User: How does this antibody Fv sit on its target, a DUF4258 domain-containing protein from Bacteroidota?

Starting design: VH: EVQLVESGGGLVQPGGSLRLSCAASEFTVSEYSMSWVRQAPGKGLEWVSVISRGGYAYYADSVKGRFTISRDNSKNTLYLQMNSLRAEDTGVYYCARLHVGPEEYWGQGTLVTVSS VL: DIQMTQSPSSLSASVGDRVTITCQASQDILELFNWYQQKPGKAPKLLIFDADDLATGVPSRFSASGSGTDFTFTISSLQPEDIATYYCHQEFSYPGTFGQGTRLEIK

Target: MLFEYSNHCLEQMHVRNISKQIIDSVMNKPDSIIYEKNKQQIYQKVTGQYLYRVFVNANRIPTLIKTVYKTSKISKYKTL

Computed backbone of the complex, before any changes:
């Protein structure tokens, strides 16, 4: 899947060691997608001990990934 | 035990240059994001620069274009090249290994004084 | 840059007291937020990472909470060795910015 990464997203990926391969996995087979205000979407997937959260601008072509981070606080964000 | 030892600080005139070194032991510098943080006398902490595992570098605006972070994997050493030094660059410079989880390591710092 | 506003700037308390320090970010920074302790003449020490997780070797009397813009740091029962300056720190964007610090003294 083809994406653009914002400069902020690249910074977080580089410094926090989040690979494009993990981003591809989240975007292609998310565990969940949260729809937010201003047409933002949050793609989420658990990989190992972490929940990866990928913040996306749905109005851009190609799709823009604005921010990514991982968290060990999995239950906080996985709504039943 | 993990250790970080800074060196290369000293007295320099405005407009001058210094290279700080941070020698690492018990871990490989290229496997972590490494950073420089400074503290002016009697003041708070200021993040200066970070270099990622992949070699991507980021800088505070106050030093961008003047400072360069780098590493030498053969010497297991992090560097900060500081050019066009200004009085406001005076402070103690710490190197740090950014945490990947519950562990973060800092050196004891090296003093840089920029004065006529 | 993201501004981190720390409160109070100084604090005096007795051994055994509950101490609370707050920090406010100028924008949403999620949980990408840390607390540091710095004793005179020493390097800073990471106490809390990712808003509320204790770093290695940090006593359980230290705790923290918060997400987004408002963050709180607590010492449940102040000990003499807790005399230090405490800094909040955002890691949402680089360079990460610190609060101005809170100097904690024992009465």
């Amino acid at each position: 899947m083809l994406f653009e990464y914002s400069n902020h997203c690249l910074e977080q990926m580089h410094v926090r060691n989040i690979s494009k391969q993990i981003i591809d996995s989240v975007m292609n087979k998310p565990d969940s997608i949260i729809y937010e205000k201003n047409k933002q979407q949050i793609y989420q997937k658990v990989t190992g001990q972490y929940l990866y959260r990928v913040f996306v601008n749905a109005n851009r072509i190609p799709t823009l990934i604005k921010t990514v981070y991982k968290t060990s606080k999995i239950s906080k964000y996985k709504t039943l | 035990e993990v250790q970080l030892v800074e060196s290369g600080g000293g007295l320099v005139q405005p407009g001058g240059s210094l290279r700080l070194s941070c020698a690492a032991s018990e871990f490989t510098v290229s496997e972590y994001s490494m950073s420089w943080v400074r503290q002016a006398p009697g003041k708070g902490l200021e993040w200066v620069s970070v270099i990622s595992r992949g070699g991507y570098a980021y800088y505070a605006d106050s030093v961008k274009g003047r400072f360069t972070i780098s590493r030498d994997n053969s010497k297991n050493t992090l560097y900060l090249q500081m050019n066009s030094l200004r009085a406001e660059d005076t402070g103690v410079y710490y190197c740090a290994r950014l945490h990947v989880g519950p562990e973060e390591y800092w050196g004891q710092g090296t003093l840089v004084t920029v004065s006529s | 840059d993201i501004q981190m506003t720390q409160s109070p700037s100084s604090l005096s308390a007795s051994v055994g007291d509950r101490v609370t320090i707050t920090c406010q970010a100028s924008q949403d920074i999620l949980e990408l937020f840390n607390w540091y302790q710095q004793k005179p003449g020493k390097a800073p020490k990471l106490l809390i990472f990712d808003a509320d997780d204790l770093a290695t070797g940090v006593p359980s009397r230290f705790s923290a909470s918060g997400s987004g813009t408002d963050f709180t740091f607590t010492i449940s029962s102040l000990q003499p060795e807790d005399i230090a300056t405490y800094y909040c720190h955002q890691e949402f964007s680089y360079p990460g910015t610190f609060g101005q610090g809170t100097r904690l003294e024992i009465k």

Expert: The heavy chain (HC) gathers around target E11, H14, V15 and N17. The light chain (LC) meets the same helix from H8 to R16, covers target F55 and Y69, and sets acidic side chains against target K73 and K76. Residues marked HC or LC are the binder's, the rest are the target's, and numbering is sequential along each chain. All structures and outcomes here are predicted rather than measured.

User: The first design swaps Y to F at HC position 56 and D to S at LC position 53. The tyrosine rests on H14 and the aspartate pairs with K73. Does this undermine what the start does well?

Expert: Yes, predicted binding falls sharply, so the start remains the baseline. No reliable pose emerges. Losing the charge pair may contribute, but the swaps cannot be judged separately.

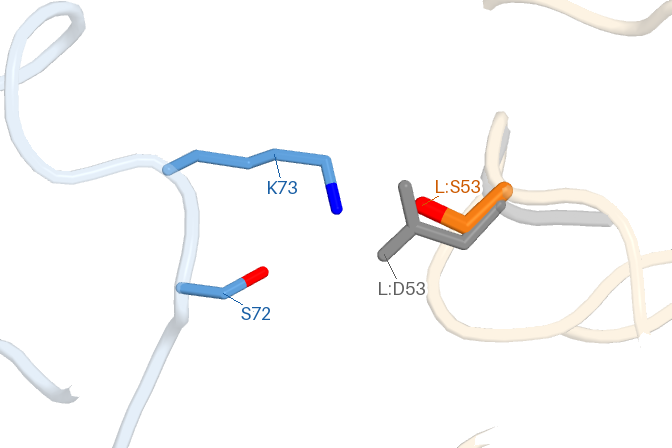
D to S at LC position 53, overlaid on the baseline pose near S72 and K73, with the old side chain gray, the new one orange and target residues blue. The close-ups each come from a single predicted structure, whose polar contacts are dashed; only those that persist from model to model count as bonds in the text.

User: Take R to H at HC position 53, Y to S at HC position 58 and L to F at LC position 30. The arginine touches N17, the tyrosine E11, H14 and V15, and the leucine F55 and Y69. Is binding better?

Expert: No, it is predicted to be worse. HC H53 hydrogen-bonds to N17 and LC F30 keeps the leucine's partners, but HC S58 only grazes E11. Stripping the tyrosine from the helix is a likely cost.

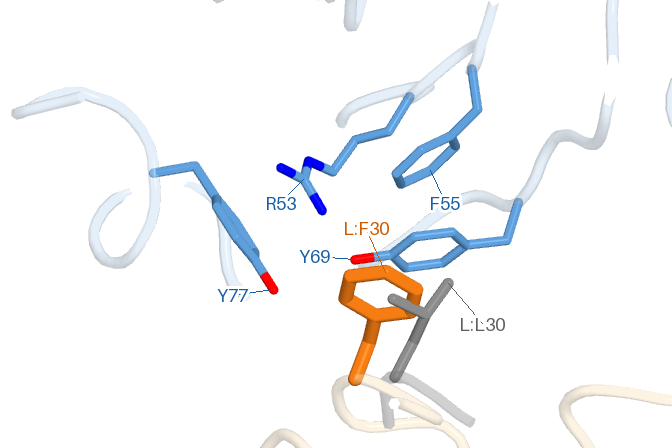
L to F at LC position 30, beside target R53, F55, Y69 and Y77.

User: True or false: binding strengthens with V to I at HC position 29, off the interface, L to H at LC position 30, against F55 and Y69, and D to S at LC position 53, paired with K73.

Expert: False; modelled binding weakens. HC I29 stays out of contact, LC H30 keeps both aromatic neighbours, and LC S53 hydrogen-bonds to K73. A more polar residue on the aromatic patch or the lost salt bridge could be responsible.

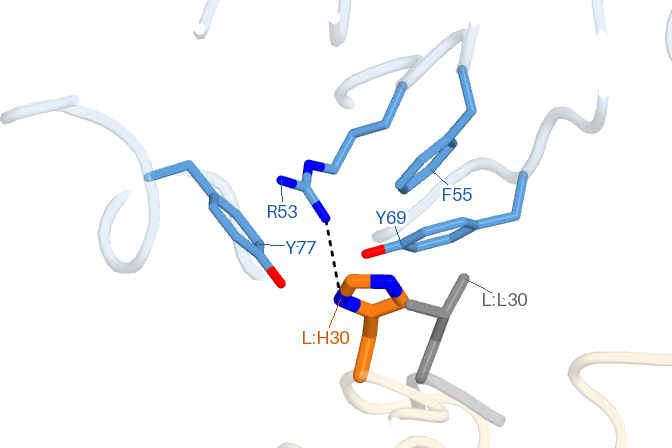
L to H at LC position 30, beside target R53, F55, Y69 and Y77.

User: Assess S to K at HC position 33, V to E at HC position 50 and F to Y at LC position 92. The serine bonds to V15's backbone, the valine touches V15, and the phenylalanine contacts H8 and Q12.

Expert: This design is expected to lose much of its affinity. Its placement is uncertain, but longer, charged side chains probably fit poorly around nonpolar V15.

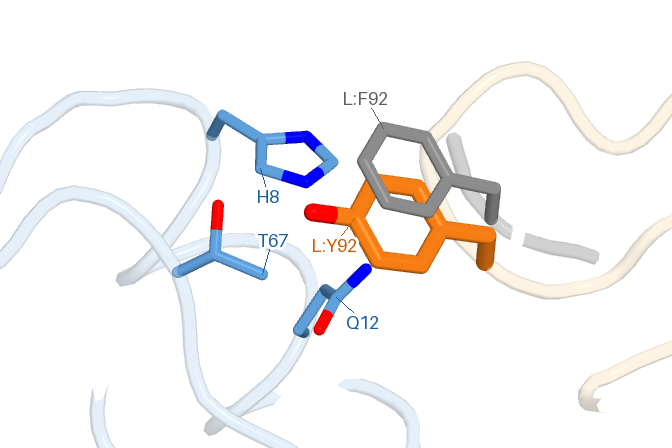
F to Y at LC position 92, overlaid on the baseline pose near H8, Q12 and T67.

User: HC S52 lies against H14, and LC Y94 against E11 and V15. Does swapping S to N at HC position 52 and Y to W at LC position 94 undermine the baseline?

Expert: Yes, severely, in the prediction. The model settles on no convincing arrangement. Both residues grow, so they may crowd the helix.

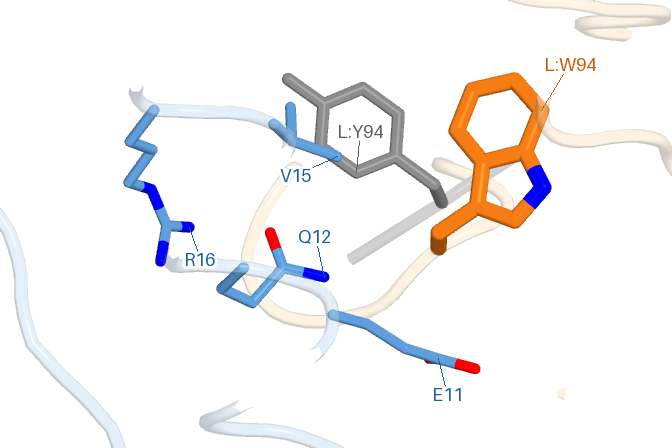
Y to W at LC position 94, with E11, Q12, V15 and R16.

User: Do R to K at HC position 53, which touches N17, and Y to P at LC position 94, which touches E11 and V15, improve binding?

Expert: No, computed binding is worse. HC K53 hardly reaches N17. LC P94 keeps the packing but loses a backbone hydrogen bond to E11, plausibly because proline has no amide hydrogen to donate.

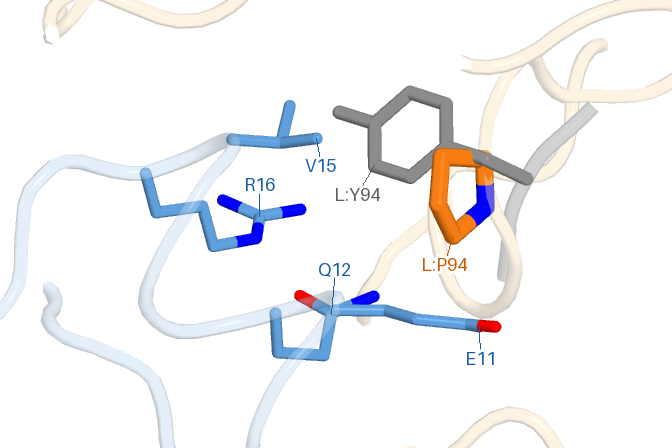
Y to P at LC position 94, with E11, Q12, V15 and R16.

User: Consider Y to D at HC position 58, D to N at LC position 53 and F to I at LC position 92. The tyrosine contacts E11, H14 and V15, the aspartate K73, and the phenylalanine H8 and Q12. True or false: binding strengthens.

Expert: False; predicted binding is far weaker, with no dependable pose. Removing aromatic surface while placing an acid near E11 may explain it.

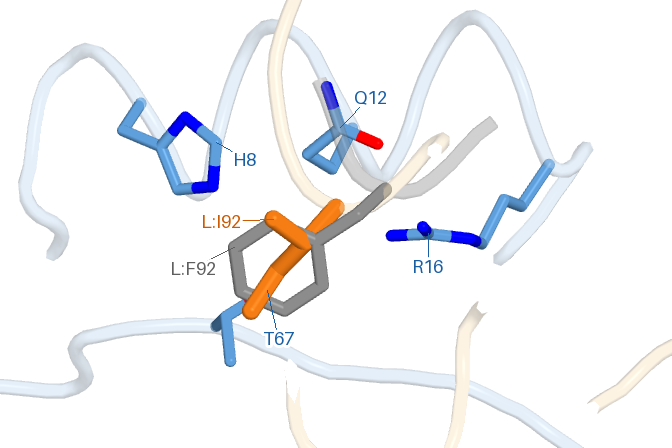
F to I at LC position 92, with H8, Q12, R16 and T67.

User: Assess S to D at HC position 33, L to I at LC position 32 and S to N at LC position 93. The originals respectively bond to V15's backbone, lean on R16 and Y69, and brush H8 and E11.

Expert: A large affinity loss is expected, and the new contacts are unresolved. Aspartate may be unable to replace serine as a hydrogen-bond donor, and isoleucine's branching may disturb packing.

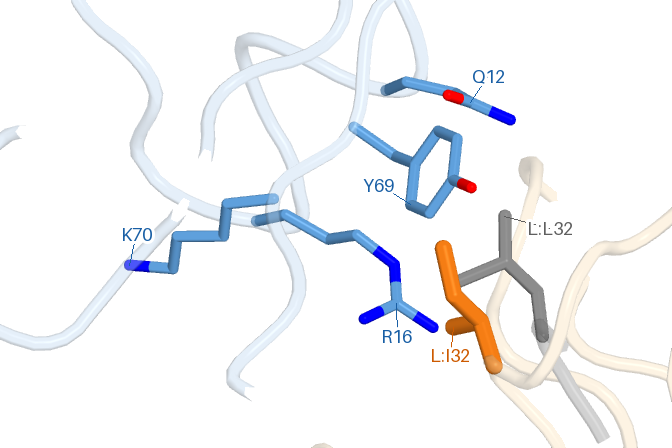
L to I at LC position 32, overlaid on the baseline pose near Q12, R16, Y69 and K70.

User: HC Y58 spans E11, H14 and V15, while LC D50 and LC D52 hold K73. Do Y to V at HC position 58, D to N at LC position 50 and D to S at LC position 52 undermine that?

Expert: Yes, modelled binding declines. HC V58 retains only E11, LC N50 bonds to T71 and K76, and LC S52 bonds to K76. These hydrogen bonds apparently cannot repay the lost ring, salt bridge and LC packing against Y69.

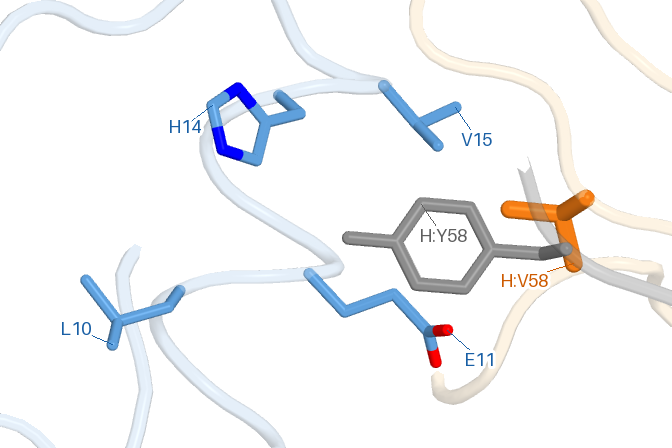
Y to V at HC position 58, with L10, E11, H14 and V15.

User: Take Y to F at HC position 56, V to N at HC position 100 and Y to L at LC position 94. The originals respectively touch H14, graze Y50, and contact E11 and V15. Is binding better?

Expert: Yes, predicted binding goes up, and this becomes the baseline. HC F56 keeps H14, HC N100 has no stable partner, and LC L94 rests on E11. The LC F92 backbone now bonds to H8 and R16 instead of Q12. The loop may settle better, but other contacts disappear, leaving no clear explanation.

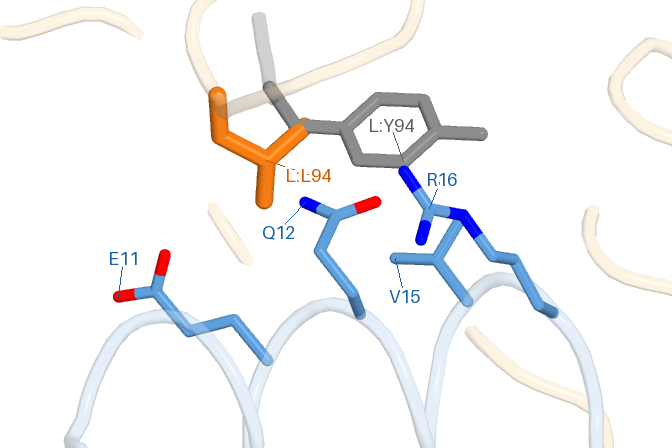
Y to L at LC position 94, with E11, Q12, V15 and R16.

User: True or false: the LC swaps D to L at position 52, F to Y at position 92 and S to W at position 93 strengthen binding. The aspartate now pairs with K73 and K76, the phenylalanine contacts H8 and R16, and the serine skims H8 and Q12.

Expert: False; computed binding is much weaker, without a trustworthy pose. Lost attraction to the lysines and extra bulk beside H8 are both plausible causes.

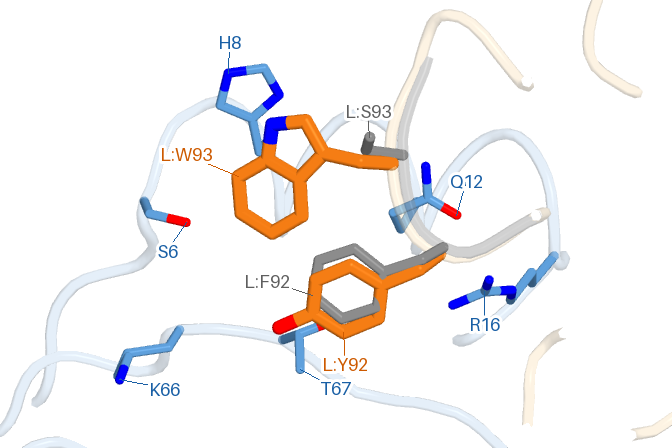
F to Y at LC position 92 and S to W at LC position 93, with S6, H8, Q12, R16, K66 and T67.

User: Assess D to S at LC position 53, which pairs with K73, and E to L at LC position 91, whose backbone now bonds to R16.

Expert: It is predicted to gain affinity, and both swaps join the baseline. LC S53 and LC F49 lie against K73, LC L91 keeps the backbone bond, and HC R53 regains N17. The glutamate has no salt bridge in the preceding baseline, so replacing it may cost little.

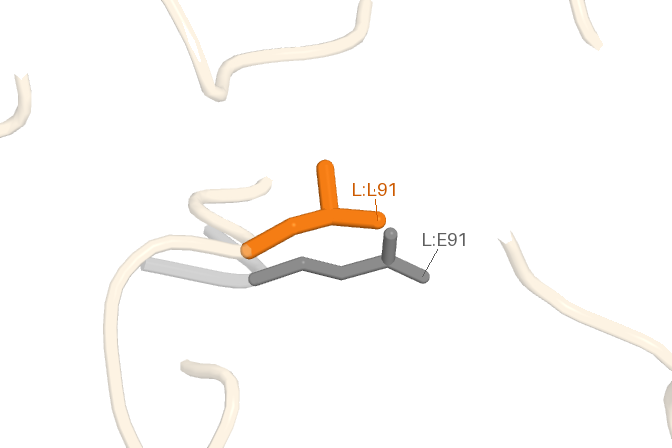
E to L at LC position 91, with no target residue near enough to draw.

User: Do R to S at HC position 53, E to I at HC position 103 and L to D at LC position 91 undermine this baseline? The arginine touches N17, the glutamate has no steady partner, and the leucine's backbone bonds to R16.

Expert: No, they build on it, improving predicted binding, and all carry forward. HC S53 hydrogen-bonds to N17, HC I103 stays out of contact, and LC D91 adds a salt bridge to R16. HC N100 also engages R16 and K70. A better grip around R16 probably helps, though no swap is isolated.

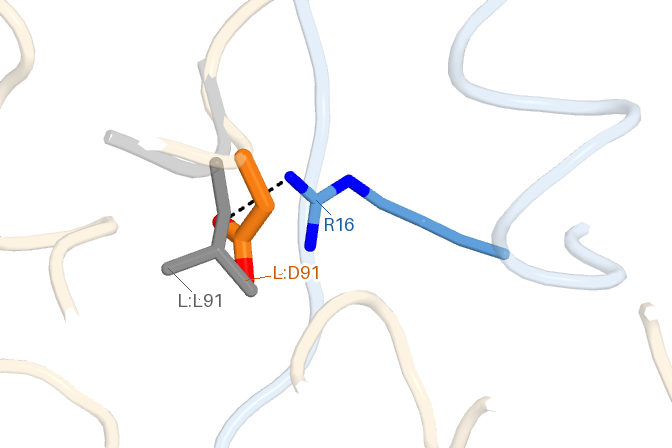
L to D at LC position 91, beside R16.

User: Is binding better with the HC swaps S to K at position 33, S to W at position 52 and N to F at position 100? The serines contact V15 and H14 respectively, and the asparagine R16 and K70.

Expert: No, it is predicted to be far worse. The complex cannot be placed reliably, but the serine sites may lack room for such large replacements.

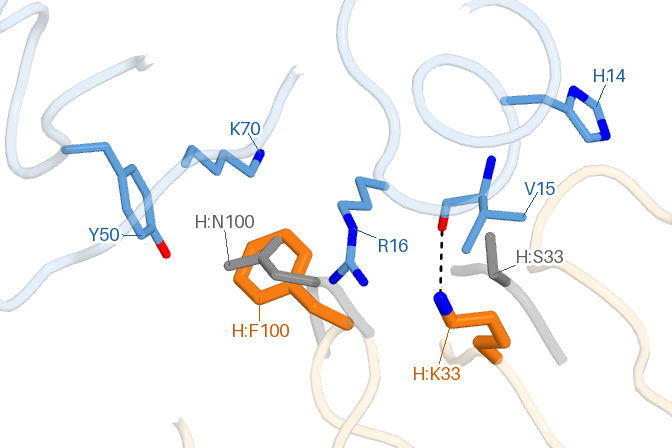
N to F at HC position 100 and S to K at HC position 33, with H14, V15, R16, Y50 and K70.

User: Consider S to R at HC position 52, Y to K at HC position 58 and L to A at LC position 30. The serine meets H14, the tyrosine E11, H14 and V15, and the leucine F55 and Y69. True or false: binding strengthens.

Expert: False; modelled binding drops steeply and no clear pose remains. Long cations may disrupt the fit around H14, while alanine probably covers too little of the aromatic patch.

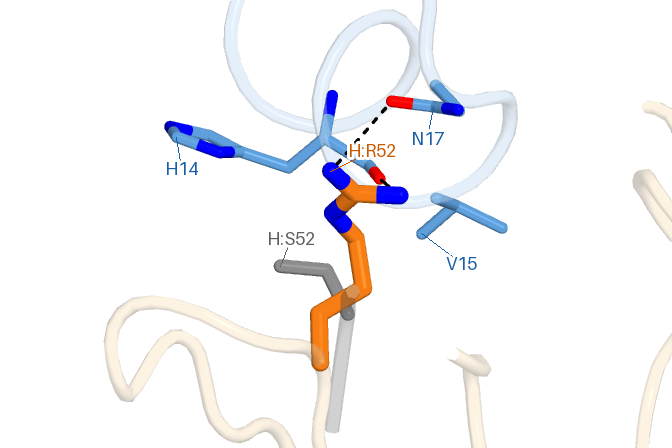
S to R at HC position 52, with H14, V15 and N17.

User: Assess F to M at LC position 92, which contacts H8 and Q12, and L to A at LC position 94, which rests on E11.

Expert: It is expected to lose affinity. LC M92 keeps the backbone bonds but not the packing against H8, while LC A94 still touches E11 and adds a backbone bond to it. The missing ring may matter, as may a lost hydrogen bond between LC E31 and target Y69.

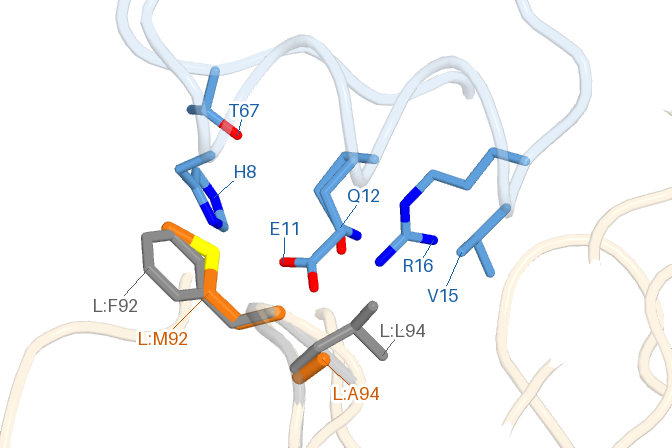
F to M at LC position 92 and L to A at LC position 94, with H8, E11, Q12, V15, R16 and T67.

User: Do N to F at HC position 100, D to R at LC position 52 and S to T at LC position 93 undermine the baseline? The asparagine contacts R16 and K70, the aspartate pairs with K73 and K76, and the serine brushes H8 and Q12.

Expert: Yes, predicted binding suffers greatly. HC F100 adds packing against Y50 and LC T93 bonds to H8, but LC R52 puts positive charge beside K76, and LC E31 loses Y69 and its packing against Y77. Repulsion probably outweighs the gains.

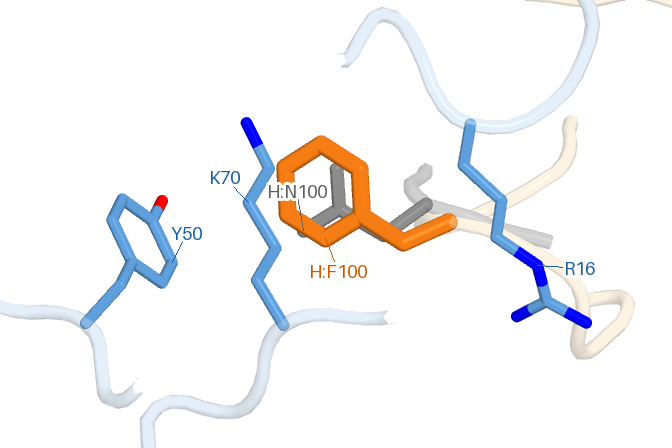
N to F at HC position 100, with R16, Y50 and K70.

User: Which design is best overall, and what does this target want?

Expert: The best is predicted to bind far better than the start, with a confident interface: VH: EVQLVESGGGLVQPGGSLRLSCAASEFTVSEYSMSWVRQAPGKGLEWVSVISSGGFAYYADSVKGRFTISRDNSKNTLYLQMNSLRAEDTGVYYCARLHNGPIEYWGQGTLVTVSS VL: DIQMTQSPSSLSASVGDRVTITCQASQDILELFNWYQQKPGKAPKLLIFDADSLATGVPSRFSASGSGTDFTFTISSLQPEDIATYYCHQDFSLPGTFGQGTRLEIK

Its changed residues are HC S53, F56, N100 and I103, and LC S53, D91 and L94. HC F56 and LC S53 fare badly as a pair in the starting design, so context seems to matter.

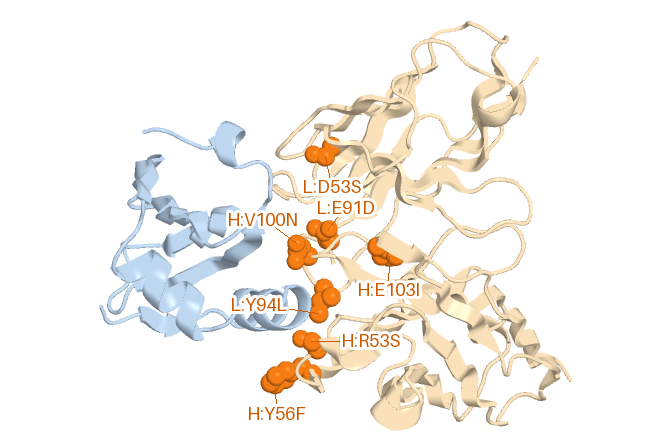
The whole final complex, with the target pale blue, the binder pale orange and changed side chains as orange spheres.

Because the swaps come in groups, preferences at single positions are inferences. Along the target stretch from H8 to N17, the predictions favor small serines at HC positions 33, 52 and 53, aromatic rings at HC Y58, HC F56 and LC F92, and leucine at LC position 94. Around R16, they favor acidic LC D91 alongside HC N100. Aliphatic LC L30 and LC L32 suit the patch around Y69, while the acids LC E31, D50 and D52 complement the region of target K73 and K76.

The predictions disfavor designs that put bulk or charge at HC positions 33 and 52, remove the rings at HC position 58 or LC position 92, or lose the acid at LC position 52, whether to a neutral residue or to a positive one facing the target's lysines.